Mutations in a minibinder directed at a putative esterase from Cyclobacteriaceae

The target, a putative esterase from Cyclobacteriaceae, had this sequence: MYQHVSYEATGAYATSQLPLGDETDLWIILHGYGQLAPYFLRKFKSQFTDHRLFVAPEAQNHGYLKGFSGRVGANWMTKHEREIDILNNHRFLNQVLAKNLGQFSGSPSIHILGFSQGCATATRWAAALSSPIKSLTLWGGGFAHDMDFGEASNKFSDTDVRFVEGDSDAFVTAEKKLEQEEFLAKMNMKKETILYKGGHDIYETPLKKIVSLAEA

The starting design was a 64-residue minibinder: VTVTVEDLKKMDVKDMLEVLKQLDEEGESPATEAVFQKIIAYAGENMSDNTLGGLIQYYLTDDR

Predicted structure:
């Protein structure tokens, strides 16, 4: 019989700085499949400043990207026991958020950004949070297909939700765009999109624009 | 479906995604696994980490 048991685990996250305590904006940034948090965080370096804290949690599933040696990457889930991965992601991300919020004297605006696989994880997690979320950015990805869109609609009613899409991003297909329009319709939301010239990556120019709009 | 290394040299990411979609339709087997592994090996040597992650995510996860 296939059995499950809960246990305490340790996860990692990278930060743009040690929390000062008076930052006005907290950015939780979720990487894509096969990435690691410190390397993903570096893509945001042009936006580092004292009043803004970036926190990059590292996904719990680690593995070699090819065979049994070489480069290691992390991922948020696979098809195998995905509900367990989702549960563990939310437990981990809740702890990362709580630990960092505990360092502030005030109440920073909370921004969540997902890239690629990190988008679906971000949307599932953000919809389940009790904390108000000022912005949700979905870069090269979109809302998870298995959400309660009614609950998500309520959660995001005062959230600035934006998609970021490259004109050469092969993973943002016509089929995916239609699917995301269906999800948005179920949430009574209009799609707001930042388009850029480029592929499936984080680039400085659209990043600067997204951070400026989200914090406005 | 089968692919050679020479076929892969002529493909862009959209072509590779179509092959992966076809592998999904055919179902898991030693043959479809071999094709997937060829694609991943090629992408790992010739494409960005973001592209490699996207291809792996497309085939191995439910969040496409």
């Amino acid at each position: 019989m296939y059995q499950h048991v809960s246990y305490e685990a340790t996860g990692a996250y990278a930060t743009s700085q040690l929390p000062l305590g008076d930052e006005t904006d907290l950015w939780i940034i979720l990487h894509g499949y096969g990435q690691l948090a410190p390397y993903f965080l570096r893509k945001f370096k042009s936006q580092f400043t004292d009043h803004r804290l970036f926190v990059a949690p590292e996904a719990q599933n680690h593995g070699y990207l090819k065979g049994f040696s070489g480069r290691v990457g992390a991922n948020w889930m696979t098809k195998h026991e995905r509900e367990i991965d989702i549960l563990n992601n939310h437990r981990f991300l809740n702890q990362v958020l709580a630990k960092n919020l505990g360092q502030f004297s005030g109440s920073p605006s909370i921004h969540i950004l997902g890239f690629s696989q990190g988008c679906a994880t971000a949307t599932r997690w953000a919809a389940a949070l009790s904390s108000p979320i000022k912005s949700l950015t979905l870069w090269g990805g979109g809302f998870a297909h298995d959400m309660d869109f009614g609950e998500a609609s309520n959660k995001f009613s005062d959230t600035d939700v934006r998609f970021v899409e490259g004109d050469s991003d092969a993973f943002v297909t016509a089929e995916k765009k239609l699917e995301q329009e269906e999800f948005l319709a179920k949430m009574n939301m209009k799609k707001e999109t930042i388009l850029y010239k480029g592929g499936h990556d984080i680039y400085e120019t659209p990043l600067k624009k997204i951070v400026s709009l989200a914090e406005a | 479906v089968t692919v050679t290394v020479e076929d892969l040299k002529k493909m862009d990411v959209k072509d590779m995604l179509e092959v992966l979609k076809q592998l999904d339709e055919e179902g898991e087997s030693p043959a479809t696994e071999a094709v997937f592994q060829k694609i991943i090996a090629y992408a790992g040597e010739n494409m960005s980490d973001n592209t490699l992650g996207g291809l792996i995510q497309y085939y191995l996860t439910d969040d496409r």

The site consisted largely of target loops. The binder's fourth helix lay along target Tyr33, Gln117, Phe171 and His200, while its second helix also met Phe171 and its acidic tail reached target Arg82 and Arg124. All structures and outcomes described here were computational predictions, and none was measured in a laboratory. Each variant was made from, and compared with, the current lead, initially the starting design.

The first variant was Asp49Tyr + Asn50Ile, in the binder's fourth helix. Asp49 had formed a salt bridge with target Arg71, and Asn50 had hydrogen-bonded to target Gln35, Asp201 and the backbone of His200. Computed binding stayed about the same, and the lead was retained. Tyr49 rested against target Leu65 and Arg71, and Ile50 against target Phe115, His200 and Asp201. Nonpolar contact may have made up for the lost polar bonds.

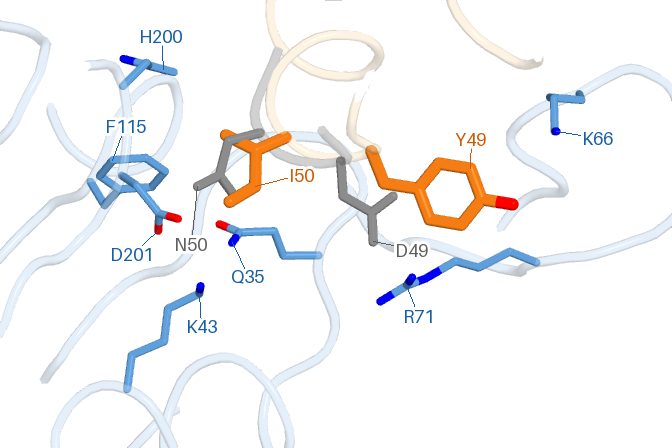
Asp49Tyr + Asn50Ile, with old side chains in gray, new ones in orange, and target residues including Gln35, Arg71 and Asp201 in blue. Here and below, any dashes link polar atoms that lie close in one sampled model; the text follows the consensus of the predictions, so the two can differ.

Asp49Ser replaced the same partner of target Arg71 with a small neutral residue. It was predicted to leave binding essentially unchanged and was not adopted. Ser49 only grazed the arginine; elsewhere, binder Leu52 gained contact with target Leu65, and binder Asp63 lost its salt bridge to target Arg82. The ion pair at position 49 appeared dispensable.

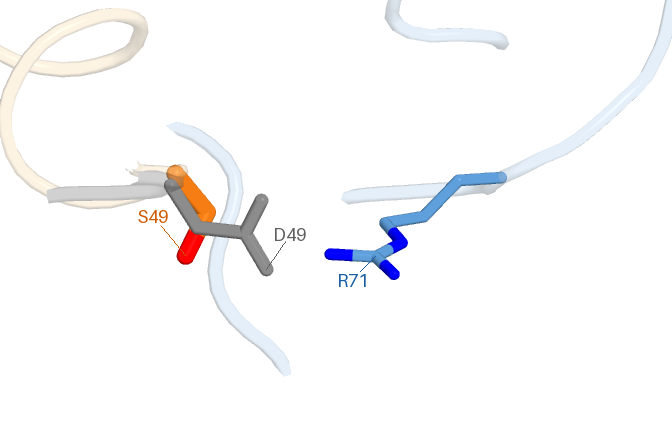
Asp49Ser beside target Arg71.

Leu55Phe put an aromatic ring in the fourth helix where leucine had leaned on target Phe171. Computed binding went down. The variant could not be placed reliably on the target, so no contacts explained the loss, although the rigid, larger ring may have fitted poorly in the leucine's space.

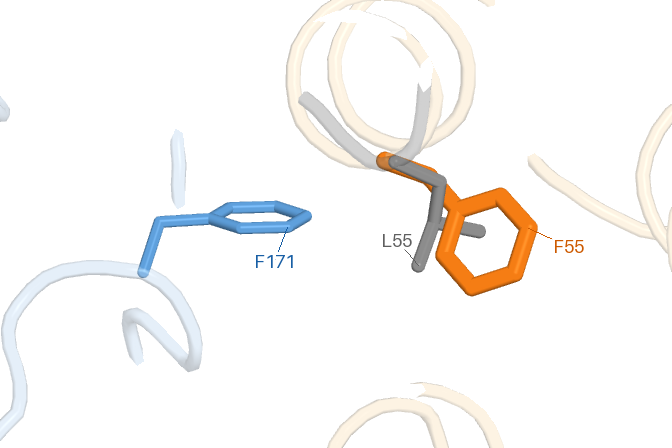
Leu55Phe with target Phe171.

Gln57Asp altered a fourth-helix residue that had touched target Tyr33 and Gln117 and hydrogen-bonded to Ser116 and the Gln117 backbone. The mutation was predicted to improve binding, and the variant became the current lead. Asp57 remained against Tyr33 and Gln117, exchanging the earlier hydrogen bonds for one to the Gln117 side chain. The shorter carboxylate may have been a better-placed acceptor for that amide. The gain came even though binder Asp62 lost its salt bridge to target Arg82 and binder Asp63 approached the like-charged target Asp146.

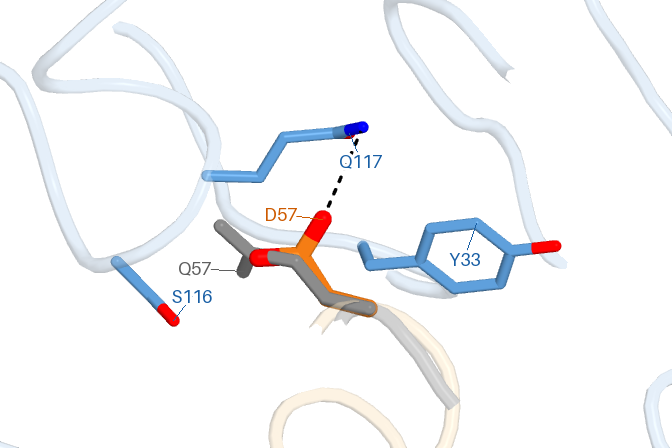
Gln57Asp among target Tyr33, Ser116 and Gln117.

Leu55Lys exchanged the leucine beside target Phe171 for a flexible, positively charged residue. Computed binding fell sharply, and no dependable bound arrangement emerged. A plausible cause was the cost of stripping water from a charge at a hydrophobic contact.

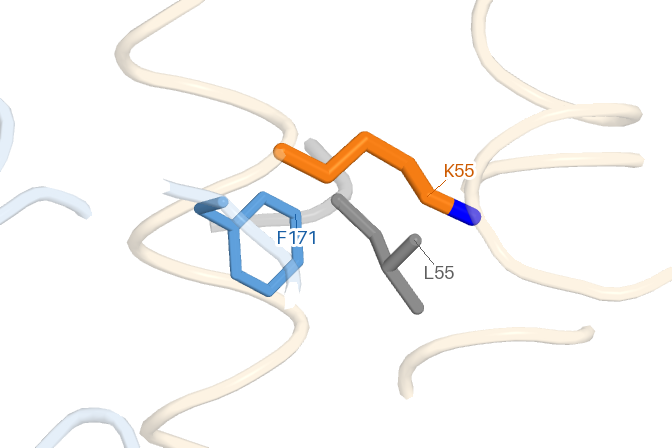
Leu55Lys with target Phe171.

In Leu52Met + Thr61Gln, both mutations lay in the fourth helix, where Leu52 had touched target Leu65 and Thr61 had touched target Met77. The pair was predicted to weaken binding. Met52 preserved the Leu65 contact, whereas Gln61 found no stable partner, though the binder's tail gained contacts with target Thr78, Lys79 and His145. Loss of the threonine's fit was one possible cause, but the two mutations were not separated.

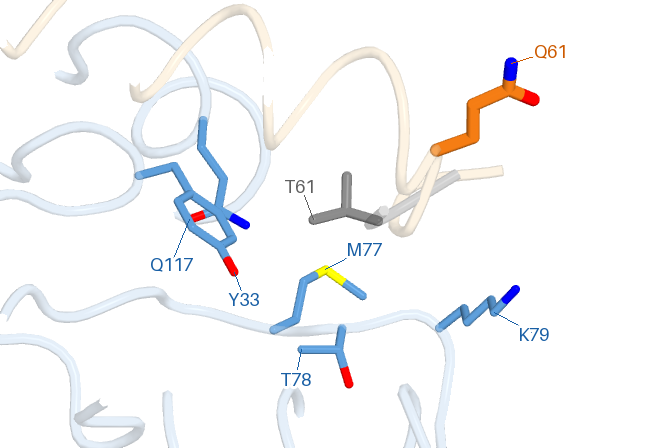
Thr61Gln near target Met77, Thr78, Lys79 and Gln117.

Thr51Trp + Gly54Met enlarged two fourth-helix residues that had only brushed target Phe171. Computed binding dropped steeply, and the binder's position became uncertain. Light contact need not mean spare room, and either new side chain, or both, might have crowded the interface.

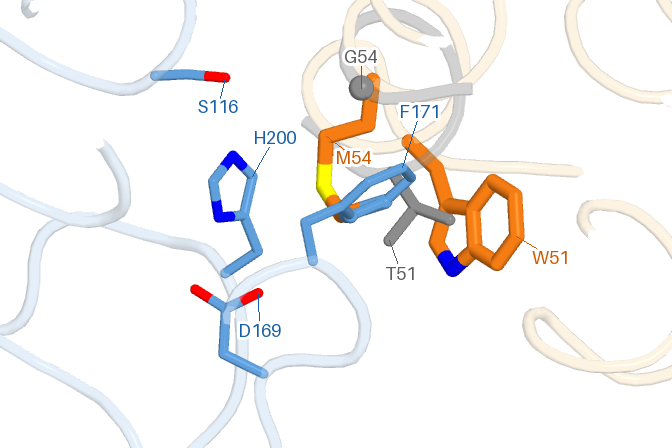
Thr51Trp + Gly54Met with target Ser116, Asp169, Phe171 and His200.

Asn50Trp replaced the binder asparagine that hydrogen-bonded to target Gln35, Asp201 and the His200 backbone. This mutation was predicted to impair binding. The indole spread across target Gln35, Phe40, Lys43, Phe115, Asp201 and Ile202, but the hydrogen bonds disappeared, as did a salt bridge from binder Glu45 to target Lys66. Since isoleucine had been tolerated alongside Tyr49 without those hydrogen bonds, the bulk of tryptophan seemed the likelier difficulty.

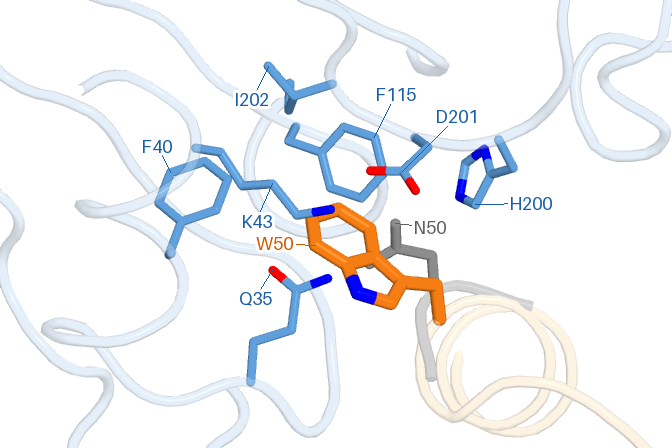
Asn50Trp among target Gln35, Phe40, Lys43, Phe115, His200, Asp201 and Ile202.

Asp24Leu + Asp62Glu changed two neighbours of target Lys79. Asp24, in the binder's second helix, had formed a salt bridge with it, while Asp62, in the tail, had simply touched it. Computed binding went up, and both mutations joined Gln57Asp in the current lead. Leu24 had no persistent target contact, but Glu62 now lay along Lys79 and paired with its charge. The longer acid may have offered the lysine a better-placed partner, although the gain could not be assigned to either mutation alone.

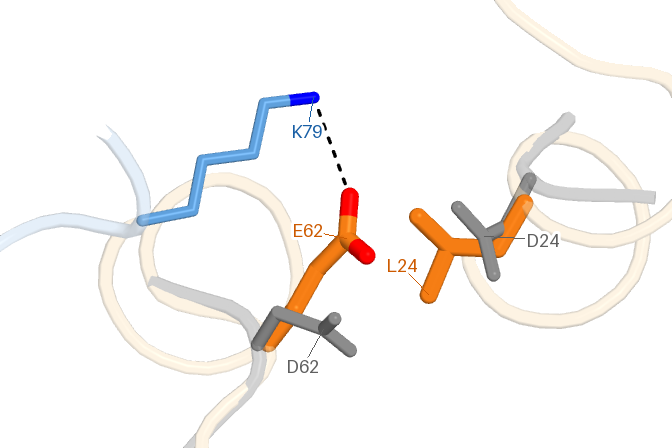
Asp24Leu + Asp62Glu with target Lys79.

Leu17Glu introduced an acid into the second helix, where leucine had rested on target Ala170 and Phe171. It was predicted to weaken binding greatly. Glu17 gave up those contacts for a salt bridge with target Lys176, which apparently could not repay the loss of hydrophobic cover on the phenylalanine.

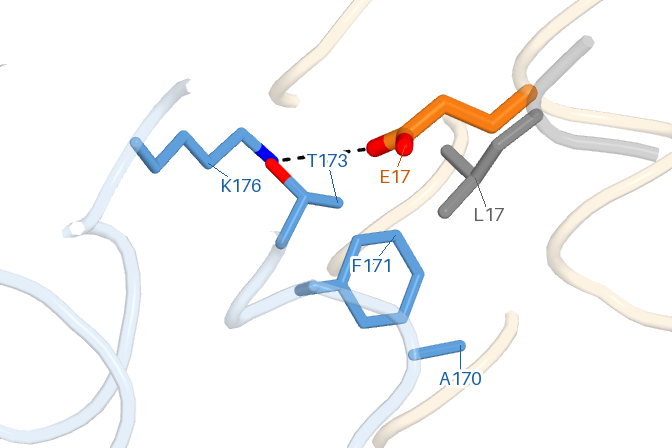
Leu17Glu near target Ala170, Phe171, Thr173 and Lys176.

Asp49Tyr + Glu62Gln neutralized the binder acids paired with target Arg71 and Lys79, respectively. There was little change in computed binding, and the current lead stood. Tyr49 lay against target Leu65 and Arg71, while Gln62 scarcely reached Lys79. Hydrogen bonds from binder Leu60 to target Lys79 and from binder Thr61 to target Gln117 were also lost. Either the tyrosine's contacts offset these losses, or the salt bridge at position 62 mattered less than its appearance suggested.

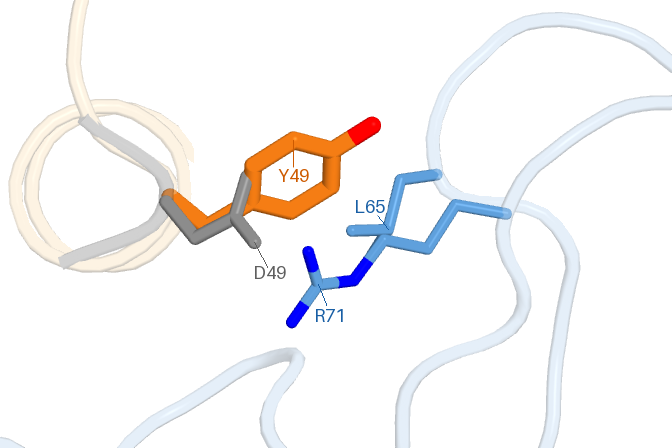
Asp49Tyr beside target Leu65 and Arg71.

Asp57Leu substituted a nonpolar side chain of similar shape for the binder aspartate that touched target Tyr33 and hydrogen-bonded to target Gln117. Computed binding went down markedly, and the complex had no reliable geometry. Leucine cannot hydrogen-bond through its side chain, which suggested that this position needed polarity as well as volume.

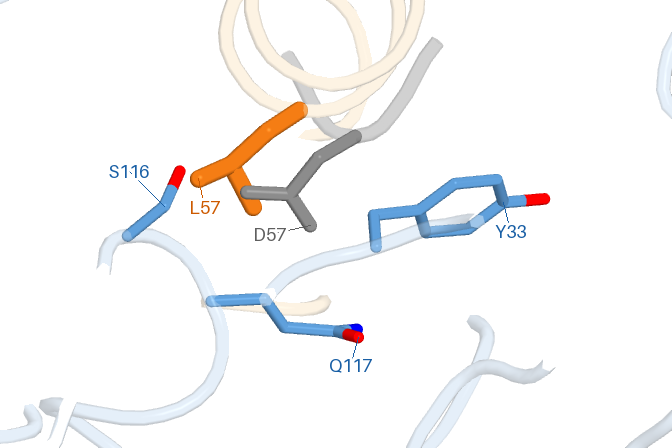
Asp57Leu with target Tyr33, Ser116 and Gln117.

Ile56Lys placed a charge in the fourth helix where isoleucine had lain against target Tyr33. The mutation was predicted to strengthen binding greatly and was carried into the current lead. Lys56 kept the tyrosine contact and added a hydrogen bond to the backbone of target Leu65. Its methylene chain probably did the nonpolar work of isoleucine while its amino group reached a carbonyl oxygen. The contrast with Leu55Lys, one residue away, illustrated how differently adjacent positions on a helix can face a target.

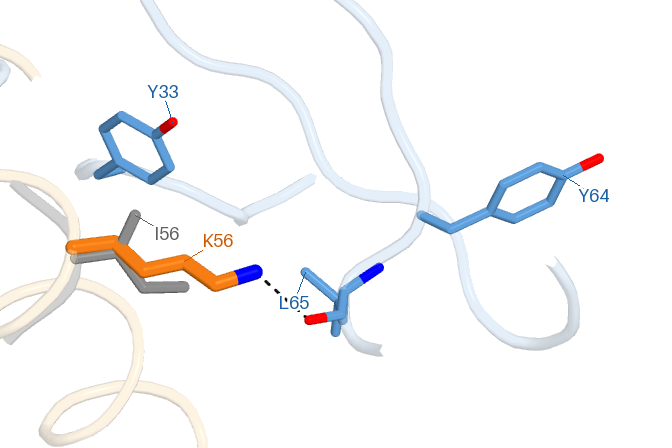
Ile56Lys beside target Tyr33, Tyr64 and Leu65.

Gly54Gln added a polar side chain where the binder's glycine had made only glancing contact with target Phe171. A large fall in computed binding followed. Gln54 touched Phe171 and hydrogen-bonded to target Ser116, and binder Leu52 met target Lys66. However, binder Glu45 lost its salt bridge to Lys66, and binder Asn50 no longer nestled against target His200. Making room for the side chain may have shifted the helix.

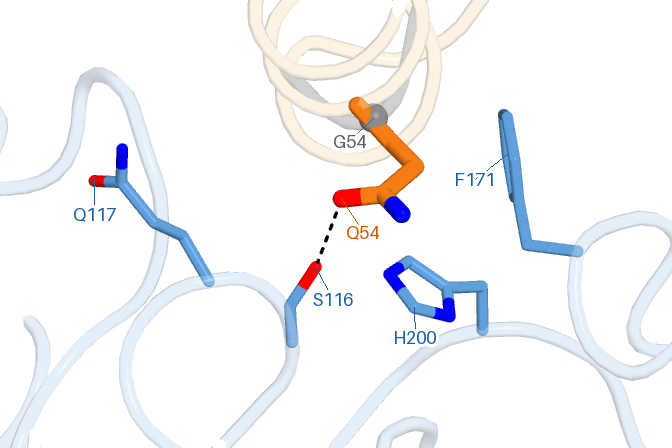
Gly54Gln among target Ser116, Gln117, Phe171 and His200.

Gly54Tyr set an aromatic ring at the same position next to target Phe171. It was predicted to impair binding severely. Tyr54 contacted target Phe171 and His200, and no losses appeared elsewhere, so the contacts alone did not explain the result. Crowding remained a reasonable inference.

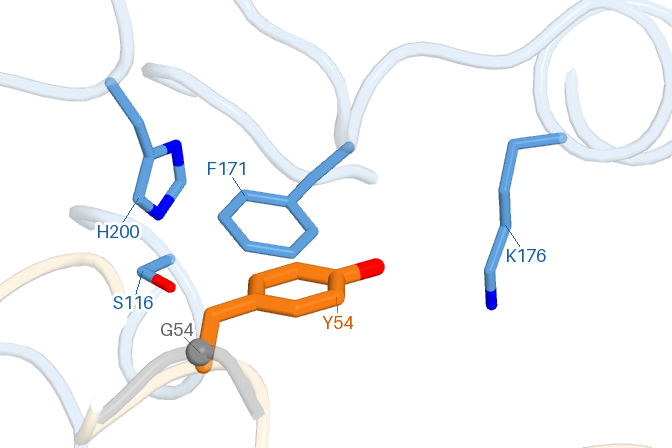
Gly54Tyr among target Ser116, Phe171, Lys176 and His200.

Gly54Glu gave that glycine position, at the edge of target Phe171, a carboxylate. Computed binding went far down. Glu54 hydrogen-bonded to target Ser116 and His200 and lay against Phe171, and binder Lys56 gained a bond to the backbone of target Tyr64, but binder Asn50 lost its close fit with target Phe115 and His200. Similar losses with amide, aromatic and acidic side chains pointed to size as the common problem.

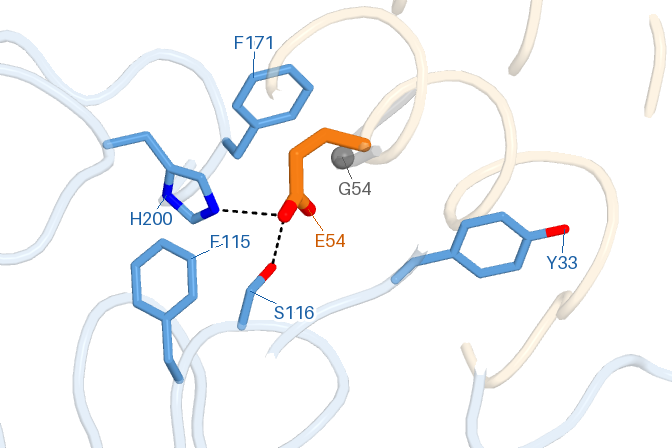
Gly54Glu among target Tyr33, Phe115, Ser116, Phe171 and His200.

Asp57Ser + Thr61Ser trimmed two fourth-helix residues that both hydrogen-bonded to target Gln117. Asp57 had also touched target Tyr33, and Thr61 target Met77 and Thr78. Together they were predicted to weaken binding substantially. Ser57 retained only the Tyr33 contact. Ser61 kept hydrogen bonds to Gln117 and the Met77 backbone but lost the threonine's nonpolar contacts, and binder Asp63 lost a hydrogen bond to target His145. The shorter reach at 57, the missing methyl group at 61, or both could have been responsible.

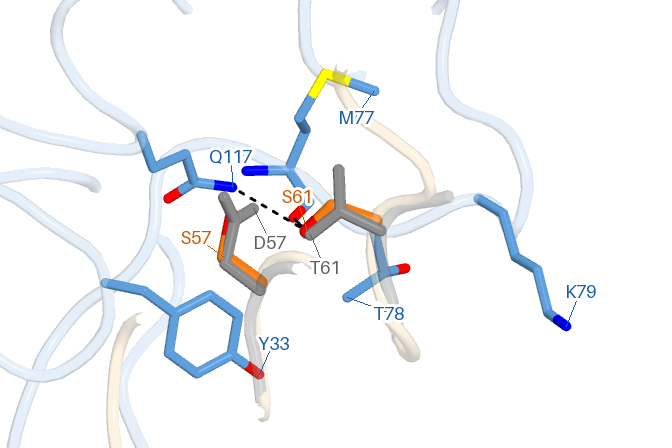
Asp57Ser + Thr61Ser near target Tyr33, Met77, Thr78, Lys79 and Gln117.

Leu17Trp enlarged the second-helix leucine that sat against target Phe171. Computed binding declined sharply. Trp17 still touched Phe171, and binder Glu45 gained contact with target Lys66, leaving no clear explanation in the contacts. Taken with Leu17Glu, the result suggested that this position required a particular size as well as hydrophobicity.

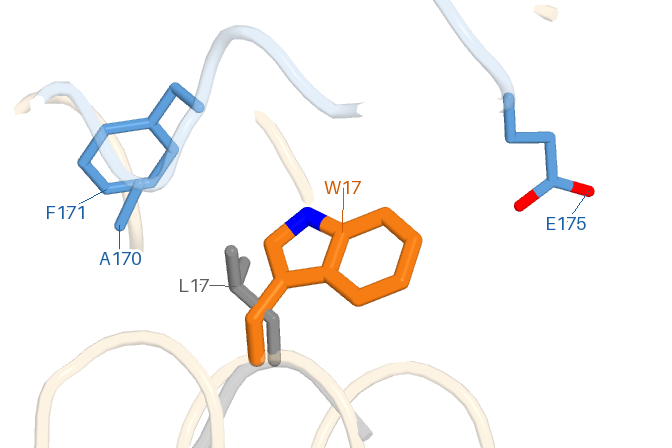
Leu17Trp near target Ala170, Phe171 and Glu175.

The best design overall was therefore Asp24Leu + Ile56Lys + Gln57Asp + Asp62Glu. Its computed binding was far above that of the starting design, and its interface was predicted with confidence.

Its sequence was: VTVTVEDLKKMDVKDMLEVLKQLLEEGESPATEAVFQKIIAYAGENMSDNTLGGLKDYYLTEDR

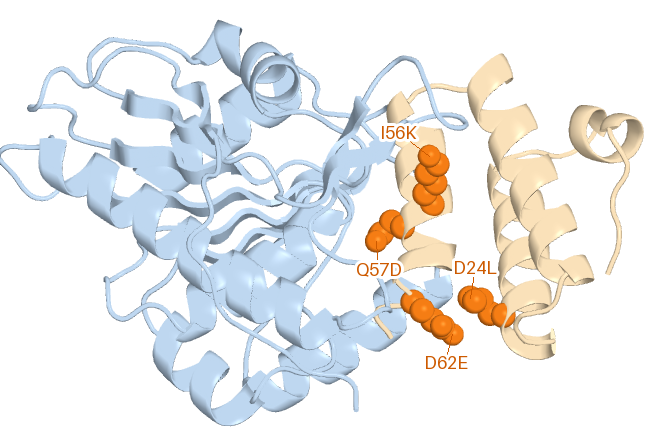
The final complex, with the target in pale blue, the binder in pale orange, and side chains that differ from the start as orange spheres.

The predictions favored a binder whose fourth helix sat close to the target, with glycine at position 54, lysine at 56 to lie along target Tyr33 and reach the Leu65 backbone, and aspartate at 57 to accept a hydrogen bond from target Gln117. Target Phe171 was best served by leucines at binder positions 17 and 55. Around this core, binder Asn50 bonded to target Gln35, His200 and Asp201, and binder Thr61 fitted against target Met77 and Thr78, though its contribution was never isolated. An acidic tail faced target Lys79, Arg82 and Arg124, with Glu62 favored in combination with Leu24. Binder position 49 was permissive, and Ile50 and Gln62 were each tolerated alongside Tyr49.

The predictions disfavored every side chain tried at binder position 54, charged or aromatic replacements at 17 and 55, tryptophan at 50, leucine at 57, and paired serines at 57 and 61. New contacts were no guarantee of better computed binding, and the largest predicted gain came from a side chain that preserved an existing nonpolar contact while adding a hydrogen bond within its reach.